Reshaping a minibinder for a Hyphomonas oxidoreductase-like protein

The surface this binder covers is made mostly of loops, with a few helical residues alongside, and it offers nonpolar side chains, exposed backbone and charged groups. It belongs to a Gfo/Idh/MocA-like oxidoreductase N-terminal domain-containing protein from Hyphomonas.

Target sequence: MTIKRPIRIGIVGFGKIARDQHVSAIRNNPSFELTALISRSPPGGDVPAFTSLEEAFAAGLDLDAVAICTPPDVRLAQCRVASEHGCAILLEKPPAVTAGDALALKRMADEAGVPIFASWHSRFAPMIAQAMAWSEKHSLRRGQINWHEDARKWHPGQEWLWRQGGFGVFDPGINALSILTALYPLPWSVSGSHFDVPENVEMPLSACFTLHAGEARMEAALDFRVTAEEVWSIHLEAEGGETLDLSEGGAALCINNGPISRAESREYAGLYQQFAELIRTGESDFDTSPLEIAEAAFASAKITKVSPIEI

Starting binder, 65 residues with three helices: MWTEAKQEIYQLYKLFRRARNSGRLTDEEADALEAEVRARFGDTGGVAEAKQLVRQRARVRRARR

Predicted complex (target, then binder):
């Protein structure tokens, strides 16, 4: 029987990404109805707000799904309560601090019989489908990832980002890894990992590393210090000499130095279209490979301490 | 362009990742399958068998309710 009523969904964690992306994506999708906001400091407004999922359920709230947008290191209890109440679960990237922790969350959802979705939103950038069609026809020889942005512009006041488990420069950089693993789902390993870590925090400001899968090689450069020109690009060179360049985080594509194809980015709309489908079919979509790569880069990193940053 | 051998290995890993990510396999089943797939990686004589194995195990739906 096809469900004709909207999916009642609550947002858990009401920070910048929830306000900027999740609210409108949910409200603009007729499959969903936003019925709860869960936050330690609940906002005022039309949507019922609670300080915890436990409080919401104790008040008699009935949810079909939750979007968990809290920092990755605090999600275990939230996933447990959601699973116990039969809610499908969308997790903001990364789904957890480690790949092992992510698989524990997946197992919990699987045992409760609820769908779980690790929402790698960059896979829904408009040029990704064309890039995937290209990668189906082209064996990768080498390439480069450049993911450079200003942390103060995109992550102001996010102290959790700099603590252990907060990922530092990998918070945006794992998006590039999510694209690479969608295009080339290969057994990637990491070498040559080098991090700059400010003296007053635990997480990297920049990271460089090499990815290997058989003879294929990718060089990655992640950097939080770029203030003038942001770069979110992936360059791929095929064994036959063909090239593909993704830029603007996957919103622009160039093949063999030809004309640039560009389209409006609707990544979170794509996420919620996928989440509705997963709920309809009872299936999960839970890829840990971007997190596995990030974890390998952290495990083998040579660290250079650099000047303190102002958070 | 993919060579035939590299194309076959690439498609095998795609099948494996899809089966694992969709929740059609338990974590234990996925780990065992990955070990079998990795043991056959690069062996063009065994890639067709590995693909068949992945397809067969992924077709078995896990009861979700």
């Amino acid at each position: 029987m096809t469900i004709k009523r909207p999916i009642r969904i609550g947002i858990v964690g009401f920070g910048k990404i929830a306000r900027d992306q999740h609210v409108s994506a949910i409200r603009n999708n007729p499959s969903f109805e936003l019925t709860a906001l869960i936050s330690r400091s609940p906002p005022g407004g039309d949507v019922p707000a609670f300080t915890s999922l436990e409080e919401a359920f104790a008040a008699g709230l009935d949810l079909d799904a939750v979007a968990i947008c809290t920092p990755p290191d605090v999600r275990l209890a939230q996933c447990r309560v959601a699973s116990e109440h039969g809610c499908a679960i969308l997790l903001e990237k990364p789904p957890a601090v480690t790949a092992g922790d992510a698989l524990a969350l997946k197992r919990m959802a699987d045992e409760a019989g609820v769908p779980i979705f690790a929402s790698w939103h960059s896979r829904f950038a408009p040029m990704i489908a064309q890039a995937m069609a290209w990668s189906e026809k082209h064996s990768l020889r080498r390439g480069q990832i450049n993911w450079h942005e200003d942390a103060r512009k995109w992550h102001p006041g996010q102290e959790w980002l700099w603590r252990q488990g907060g990922f530092g420069v990998f918070d945006p950089g794992i998006n590039a890894l999510s694209i690479l693993t969608a295009l080339y789902p290969l057994p990637w390993s990491v070498s040559g990992s080098h991090f700059d870590v400010p003296e007053n925090v635990e997480m990297p400001l920049s990271a460089c590393f090499t990815l290997h899968a058989g003879e294929a090689r990718m060089e990655a450069a992640l950097d939080f210090r770029v203030t003038a020109e942001e770069v979110w690009s992936i360059h791929l060179e095929a064994e036959g000499g063909e090239t593909l360049d993704l830029s603007e985080g996957g919103a622009a594509l160039c093949i063999n130095n030809g004309p640039i194809s560009r389209a409006e980015s609707r990544e979170y709309a794509g996420l919620y279209q996928q989440f509705a489908e997963l709920i309809r079919t009872g299936e999960s979509d839970f890829d840990t490979s971007p997190l596995e790569i990030a974890e390998a880069a952290f495990a083998s990193a040579k660290i250079t301490k650099v000047s303190p940053i102002e958070i | 362009m993919w060579t035939e051998a590299k194309q076959e290995i690439y498609q095998l890993y795609k099948l494996f990742r899809r089966a694992r990510n969709s929740g059609r396999l338990t974590d234990e089943e996925a780990d065992a399958l990955e070990a079998e797939v990795r043991a056959r990686f690069g062996d063009t004589g065994g890639v067709a068998e590995a693909k068949q194995l992945v397809r067969q195990r992924a077709r078995v739906r896990r009861a979700r309710r």

Nothing here is measured in an experiment: the structures and the effects on binding are all computed. Each step makes several substitutions in the incumbent, the best binder so far, and is compared with it.

Q: Step 1 makes K6R, R20I and R24N. In binder helix 1, K6 forms salt bridges with target E215 and E239, and R20 grazes target L103 and K106. In the following loop, R24 pairs with target E283. What happens to predicted affinity?

A: It is lower, and the starting design remains the incumbent. The variant cannot be placed reliably on the target, so its contacts are unknown. Asparagine lacks the charge to keep the salt bridge at position 24, which may contribute.

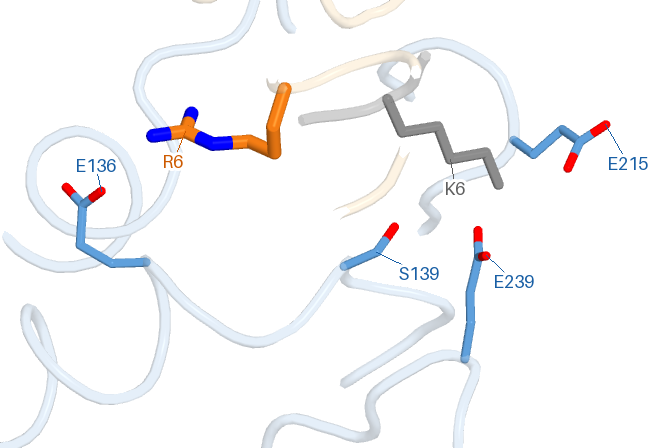
K6R, with the variant laid onto the earlier design's pose, shows the old side chain in gray, the new one in orange and target E136, S139, E215 and E239 in blue. The close-ups each come from a single predicted structure, whose polar contacts are dashed; the text follows the consensus of the predictions, so the two can differ.

Q: Step 2 makes Q7F, R20Y and R65K. On binder helix 1, Q7 brushes target E136 and R20 brushes target L103 and K106. The binder's last residue, R65, hydrogen-bonds to the backbone of target G113. How does the variant compare?

A: Predicted affinity is essentially unchanged, and the incumbent stays. Binder Y20 rests against target L103 and K106, F7 still hardly reaches target E136, and K65 bonds to the backbone of target G282. Elsewhere, binder Y10 moves its hydrogen bond from target L183 to E136, while binder L25 and E28 gain polar contacts with target K106 and R107, respectively. Added contacts need not bring a net gain.

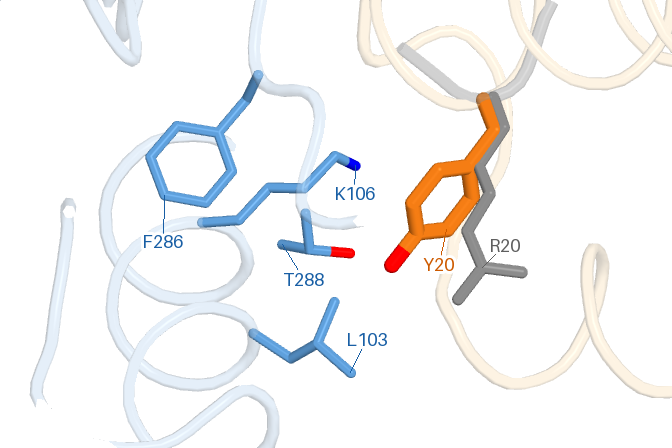
R20Y is shown with target L103, K106, F286 and T288.

Q: Step 3 makes E8R and F16L in helix 1 and V60E in helix 3. None of the old residues has a lasting contact with the target. What is the effect?

A: The set is predicted to boost binding greatly, and all three substitutions enter the incumbent. The new side chains also stay clear of the target, but binder Y13 now lies against target L186, and binder N21 adds a backbone hydrogen bond to target D285. Binder D27 loses its salt bridge to target R107. The substitutions may alter how the helices sit together, though the contacts do not explain so large a gain.

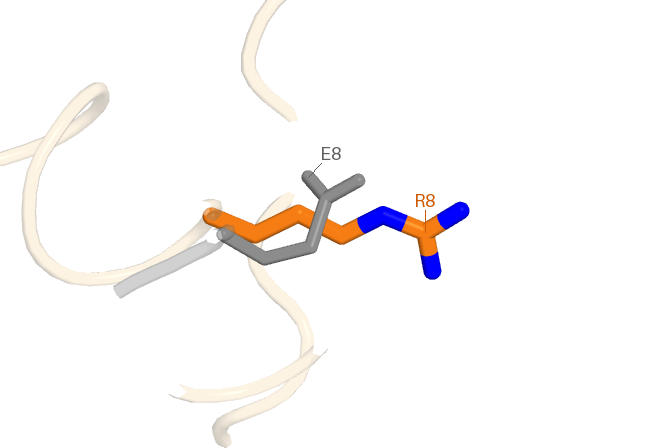
E8R is shown, with no target residue near enough to draw.

Q: Step 4 makes K14N and R20E, both in helix 1. Binder K14 pairs with target E136 and leans on target P185, while R20 has a backbone hydrogen bond with target K106. Which way does the prediction move?

A: Predicted affinity is far lower, and the pair is dropped. No dependable bound arrangement emerges. Asparagine gives up lysine's charge and reach, and both substitutions make helix 1 more negative near a largely acidic surface. Either could be responsible.

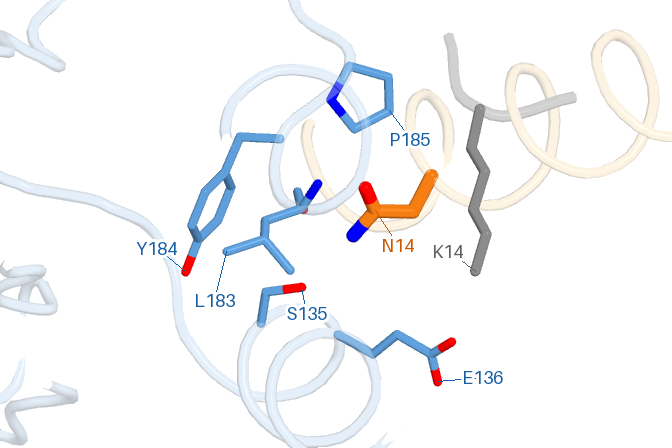
K14N is shown with target E136, L183, Y184 and P185.

Q: Step 5 makes Y10A, R17W and D27S. In binder helix 1, Y10 lies against target E136, Y184 and P185 and bonds to the backbone of target L183. Binder R17, two turns along, touches target P185, pairs with D287 and hydrogen-bonds to S289. In binder helix 2, D27 pairs with target K106. How does this set fare?

A: It is computed to be strongly unfavorable, so the incumbent holds. Binder A10 loses touch with the target, and S27 only skims target L103. Binder W17 covers target A182, P185 and D287 and hydrogen-bonds to D287. Binder W2 also loses contacts with target E136, K137 and Y184. The losses around binder positions 2, 10 and 27 plausibly outweigh whatever the new ring offers.

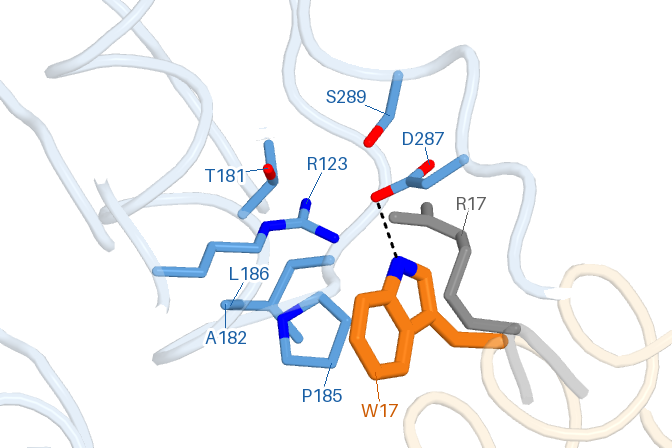
R17W is shown with target A182, P185, D287 and S289.

Q: Step 6 makes R17M and E28L. Binder R17 engages target P185, D287 and S289, and binder E28, in helix 2, forms a salt bridge with target R107. What follows from making both nonpolar?

A: The pair is predicted to diminish binding and is not kept. Binder M17 retains only target P185, and L28 has no stable partner. Binder W2 loses contacts with target E136 and Y184, and binder N21 loses its bond to target D285. Methionine cannot donate a side-chain hydrogen bond to target D287, a likely cost, though the lost salt bridge at position 28 may matter too.

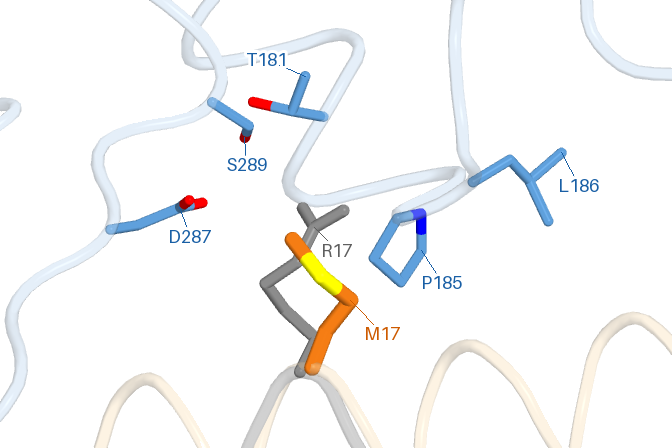
R17M is shown with target P185, D287 and S289.

Q: Step 7 makes Y10N, K14H and R17Y along one face of helix 1. All three old residues touch target P185, while binder K14 and R17 also pair with target E136 and D287, respectively. What is the result?

A: Predicted affinity is much lower, and the incumbent is unchanged. The variant's position on the target is uncertain. Replacing three neighbors of the same proline probably disturbs their joint fit, but no single substitution can be blamed.

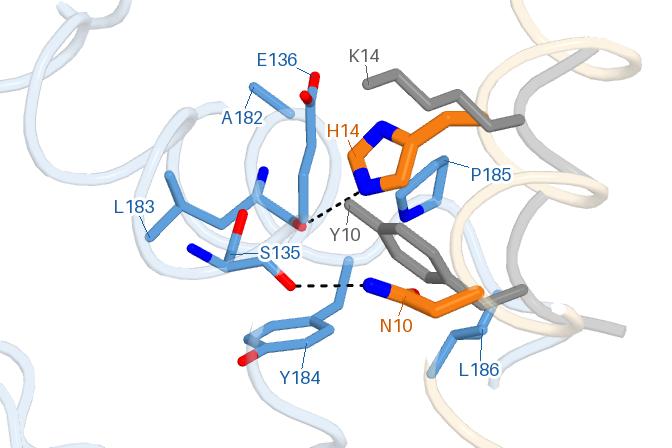
Y10N and K14H are shown with target E136, L183, Y184 and P185.

Q: Step 8 makes K6Q and R17W in helix 1. Binder K6 forms salt bridges with target E215 and E239, and binder R17 meets target P185, D287 and S289. How does the design respond?

A: The pair is computed to be favorable, and the variant becomes the incumbent. Binder Q6 hydrogen-bonds to target E239, while W17 spreads over target A182, P185 and D287 and hydrogen-bonds to D287. Tryptophan plausibly suits this spot because it offers a broad ring to the proline and, unlike methionine, a donor to the aspartate. Its share cannot be separated from that of K6Q.

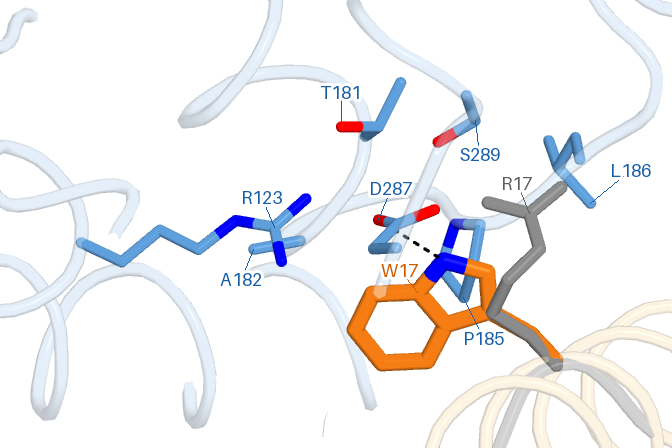
R17W is shown among target T181, A182, P185, L186 and D287.

Q: Step 9 makes I9A and Y10A in helix 1 and G46P in the loop before helix 3. Binder I9 and G46 have no persistent target contact, whereas Y10 meets target E136, L183, Y184 and P185. What does the prediction say?

A: The set is predicted to diminish binding sharply and is discarded. No trustworthy placement is found. Proline restricts the backbone where glycine allows unusual turns, so the loop may be strained, although this step alone cannot separate that from the two alanines.

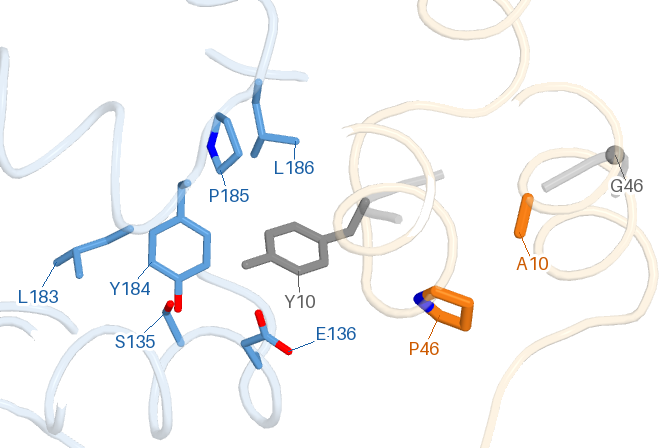
Y10A and G46P are laid onto the earlier design's pose, with target E136, L183, Y184 and P185.

Q: Step 10 makes Y10M, Q11N and S22E, all in helix 1. Binder Y10 sits against target E136, Y184 and P185, Q11 just reaches target E136, and S22 shares a backbone hydrogen bond with target S284. Where does predicted affinity go?

A: It is far lower, and the incumbent stands. With no reliable complex to inspect, the cause is unclear. One possibility is that glutamate at binder position 22 is repelled by target E283 and D285.

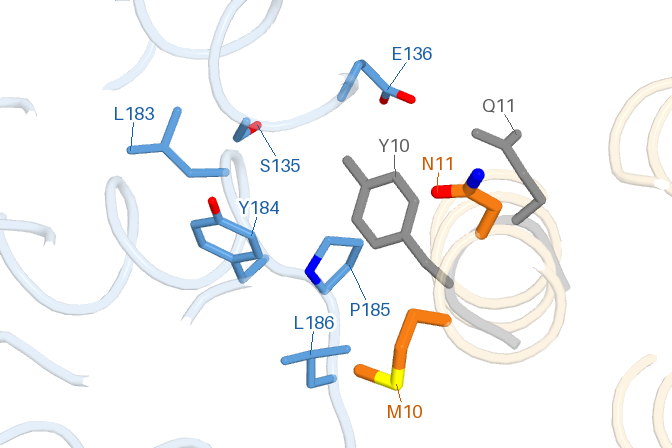
Y10M and Q11N are shown with target S135, E136, Y184 and P185.

Q: Step 11 makes M1Q, R20Q and N21Y. Binder M1, at the chain's start, lightly touches target K137, H138 and S139. Late in helix 1, R20 has its backbone bond with target K106, and N21 bonds backbone to backbone with target D285 and F286 while nestling against F286 and D287. What is the outcome?

A: The combination is computed to be highly unfavorable and is left behind. Its binding geometry is unresolved. Tyrosine has the same backbone groups as asparagine, but its bulk may prevent the close approach those bonds need. The other substitutions could also contribute.

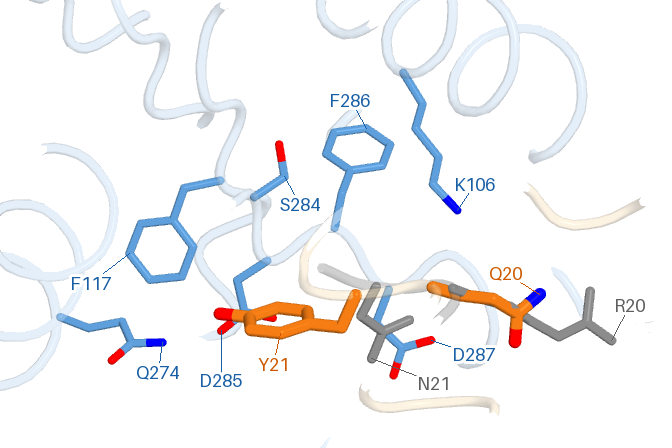
N21Y and R20Q are laid onto the earlier design's pose, with target K106, D285, F286 and D287.

Q: Step 12 makes W2Y, W17Q and R20E. Binder W2, in the opening loop, lies along target E136 through S139 and Y184, bonding to the backbone of target S135 and E136. Binder W17 covers target A182, P185 and D287, and R20 bonds with target K106. How does this variant do?

A: Predicted affinity is much lower, so nothing carries forward. The new contacts cannot be assigned with confidence. Shrinking both tryptophans probably sacrifices packing, and R20E, as in step 4, may add an unwelcome charge.

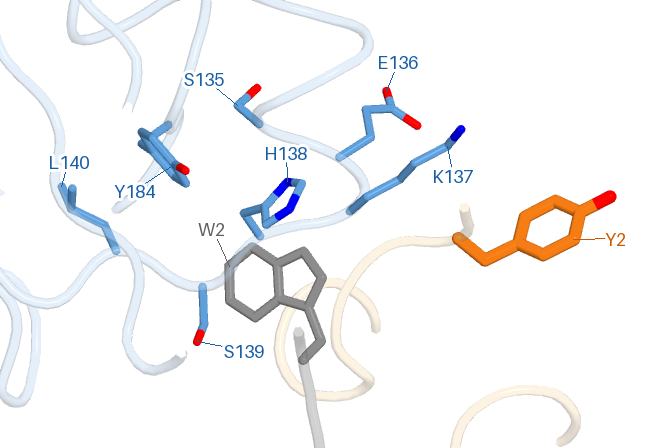
W2Y is laid onto the earlier design's pose, with target E136, K137, H138, S139 and Y184.

Q: Step 13 makes I9A and Y10A in helix 1 and V47L in helix 3. Binder I9 and V47 make no sustained target contact, while Y10 meets target E136, L183, Y184 and P185. What comes of this set?

A: It is predicted to boost binding, and the variant becomes the incumbent. Binder A9 and L47 stay off the target, and A10 only grazes target L186. The binder's opening loop shifts: W2 leaves target S135 and E136 to rest on target L186 and bond to the backbone of L140, and M1 settles against target E239. Removing the tyrosine may make room for this arrangement. Step 9 makes the same alanines in the same incumbent, so the difference lies in omitting G46P, adding V47L, or both.

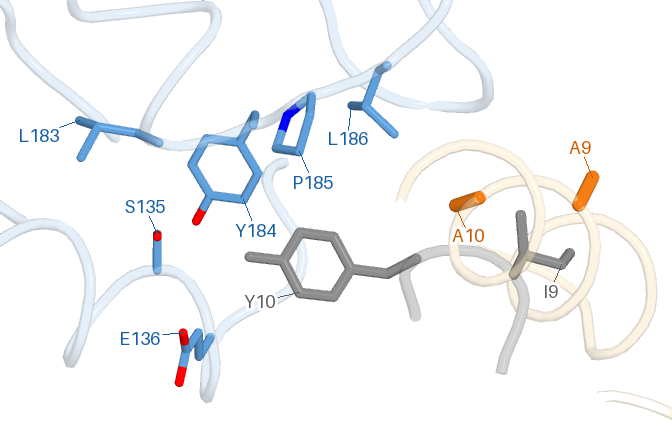
Y10A and I9A are shown with target E136, Y184, P185 and L186.

Q: Step 14 makes W2Y, R61F and R65L. Binder W2 now touches target S139, L186, A213, G214, E215 and E239, with hydrogen bonds to L140 and E239. In binder helix 3, R61 pairs with target D110, and the terminal R65 skims target G113. How does the prediction change?

A: The set is computed to be very unfavorable, and the incumbent remains. No convincing bound structure results. Tyrosine may fill the tryptophan's site poorly, and phenylalanine cannot keep the salt bridge, but neither effect is isolated.

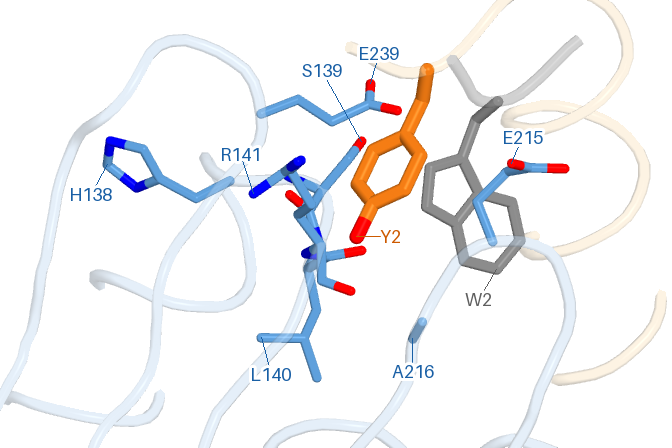
W2Y is laid onto the earlier design's pose, with target S139, L140, E215 and E239.

The best design overall comes from step 13, and its predicted affinity is far higher than that of the start. It carries K6Q, E8R, I9A, Y10A, F16L, R17W, V47L and V60E, and its interface is modelled with confidence.

Final sequence: MWTEAQQRAAQLYKLLWRARNSGRLTDEEADALEAEVRARFGDTGGLAEAKQLVRQRARERRARR

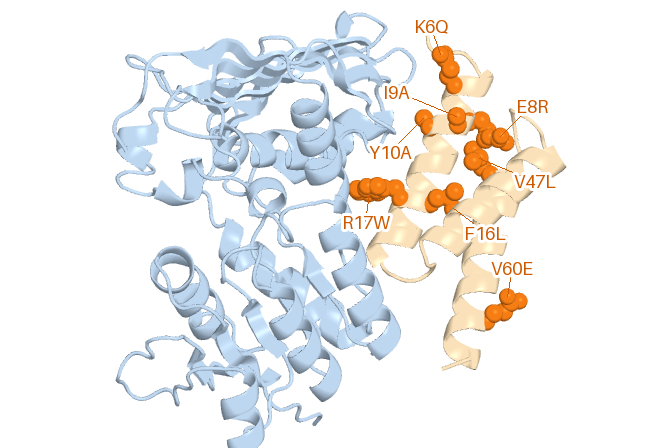
The final complex shows the target in pale blue and the binder in pale orange, with side chains that differ from the start as orange spheres.

The predictions favor a binder whose first helix covers target P185, L186 and P187, using aromatic Y13 and W17 and the long side chain of K14. At binder position 17 they favor packing combined with a hydrogen bond to target D287. At one end of this helix, they favor tryptophan at position 2, set among target S139, L186 and E215, with polar Q6 and Q7 bonding to target E215 and S139. At the other, compact N21 and S22 pair with the backbone of target S284 through F286. Binder R24, D27 and R61 supply charges complementary to target E283, K106 and D110. Position 10 can be small, though alanine there is part of a favorable set only alongside I9A and V47L.

The predictions disfavor sets containing tyrosine at binder position 2 or 21, glutamate at 20 or 22, proline at 46, or a replacement for K14, and each of these cautions rests on substitutions made together. They also reward attention to positions away from the interface, where one set of substitutions brings the largest computed gain.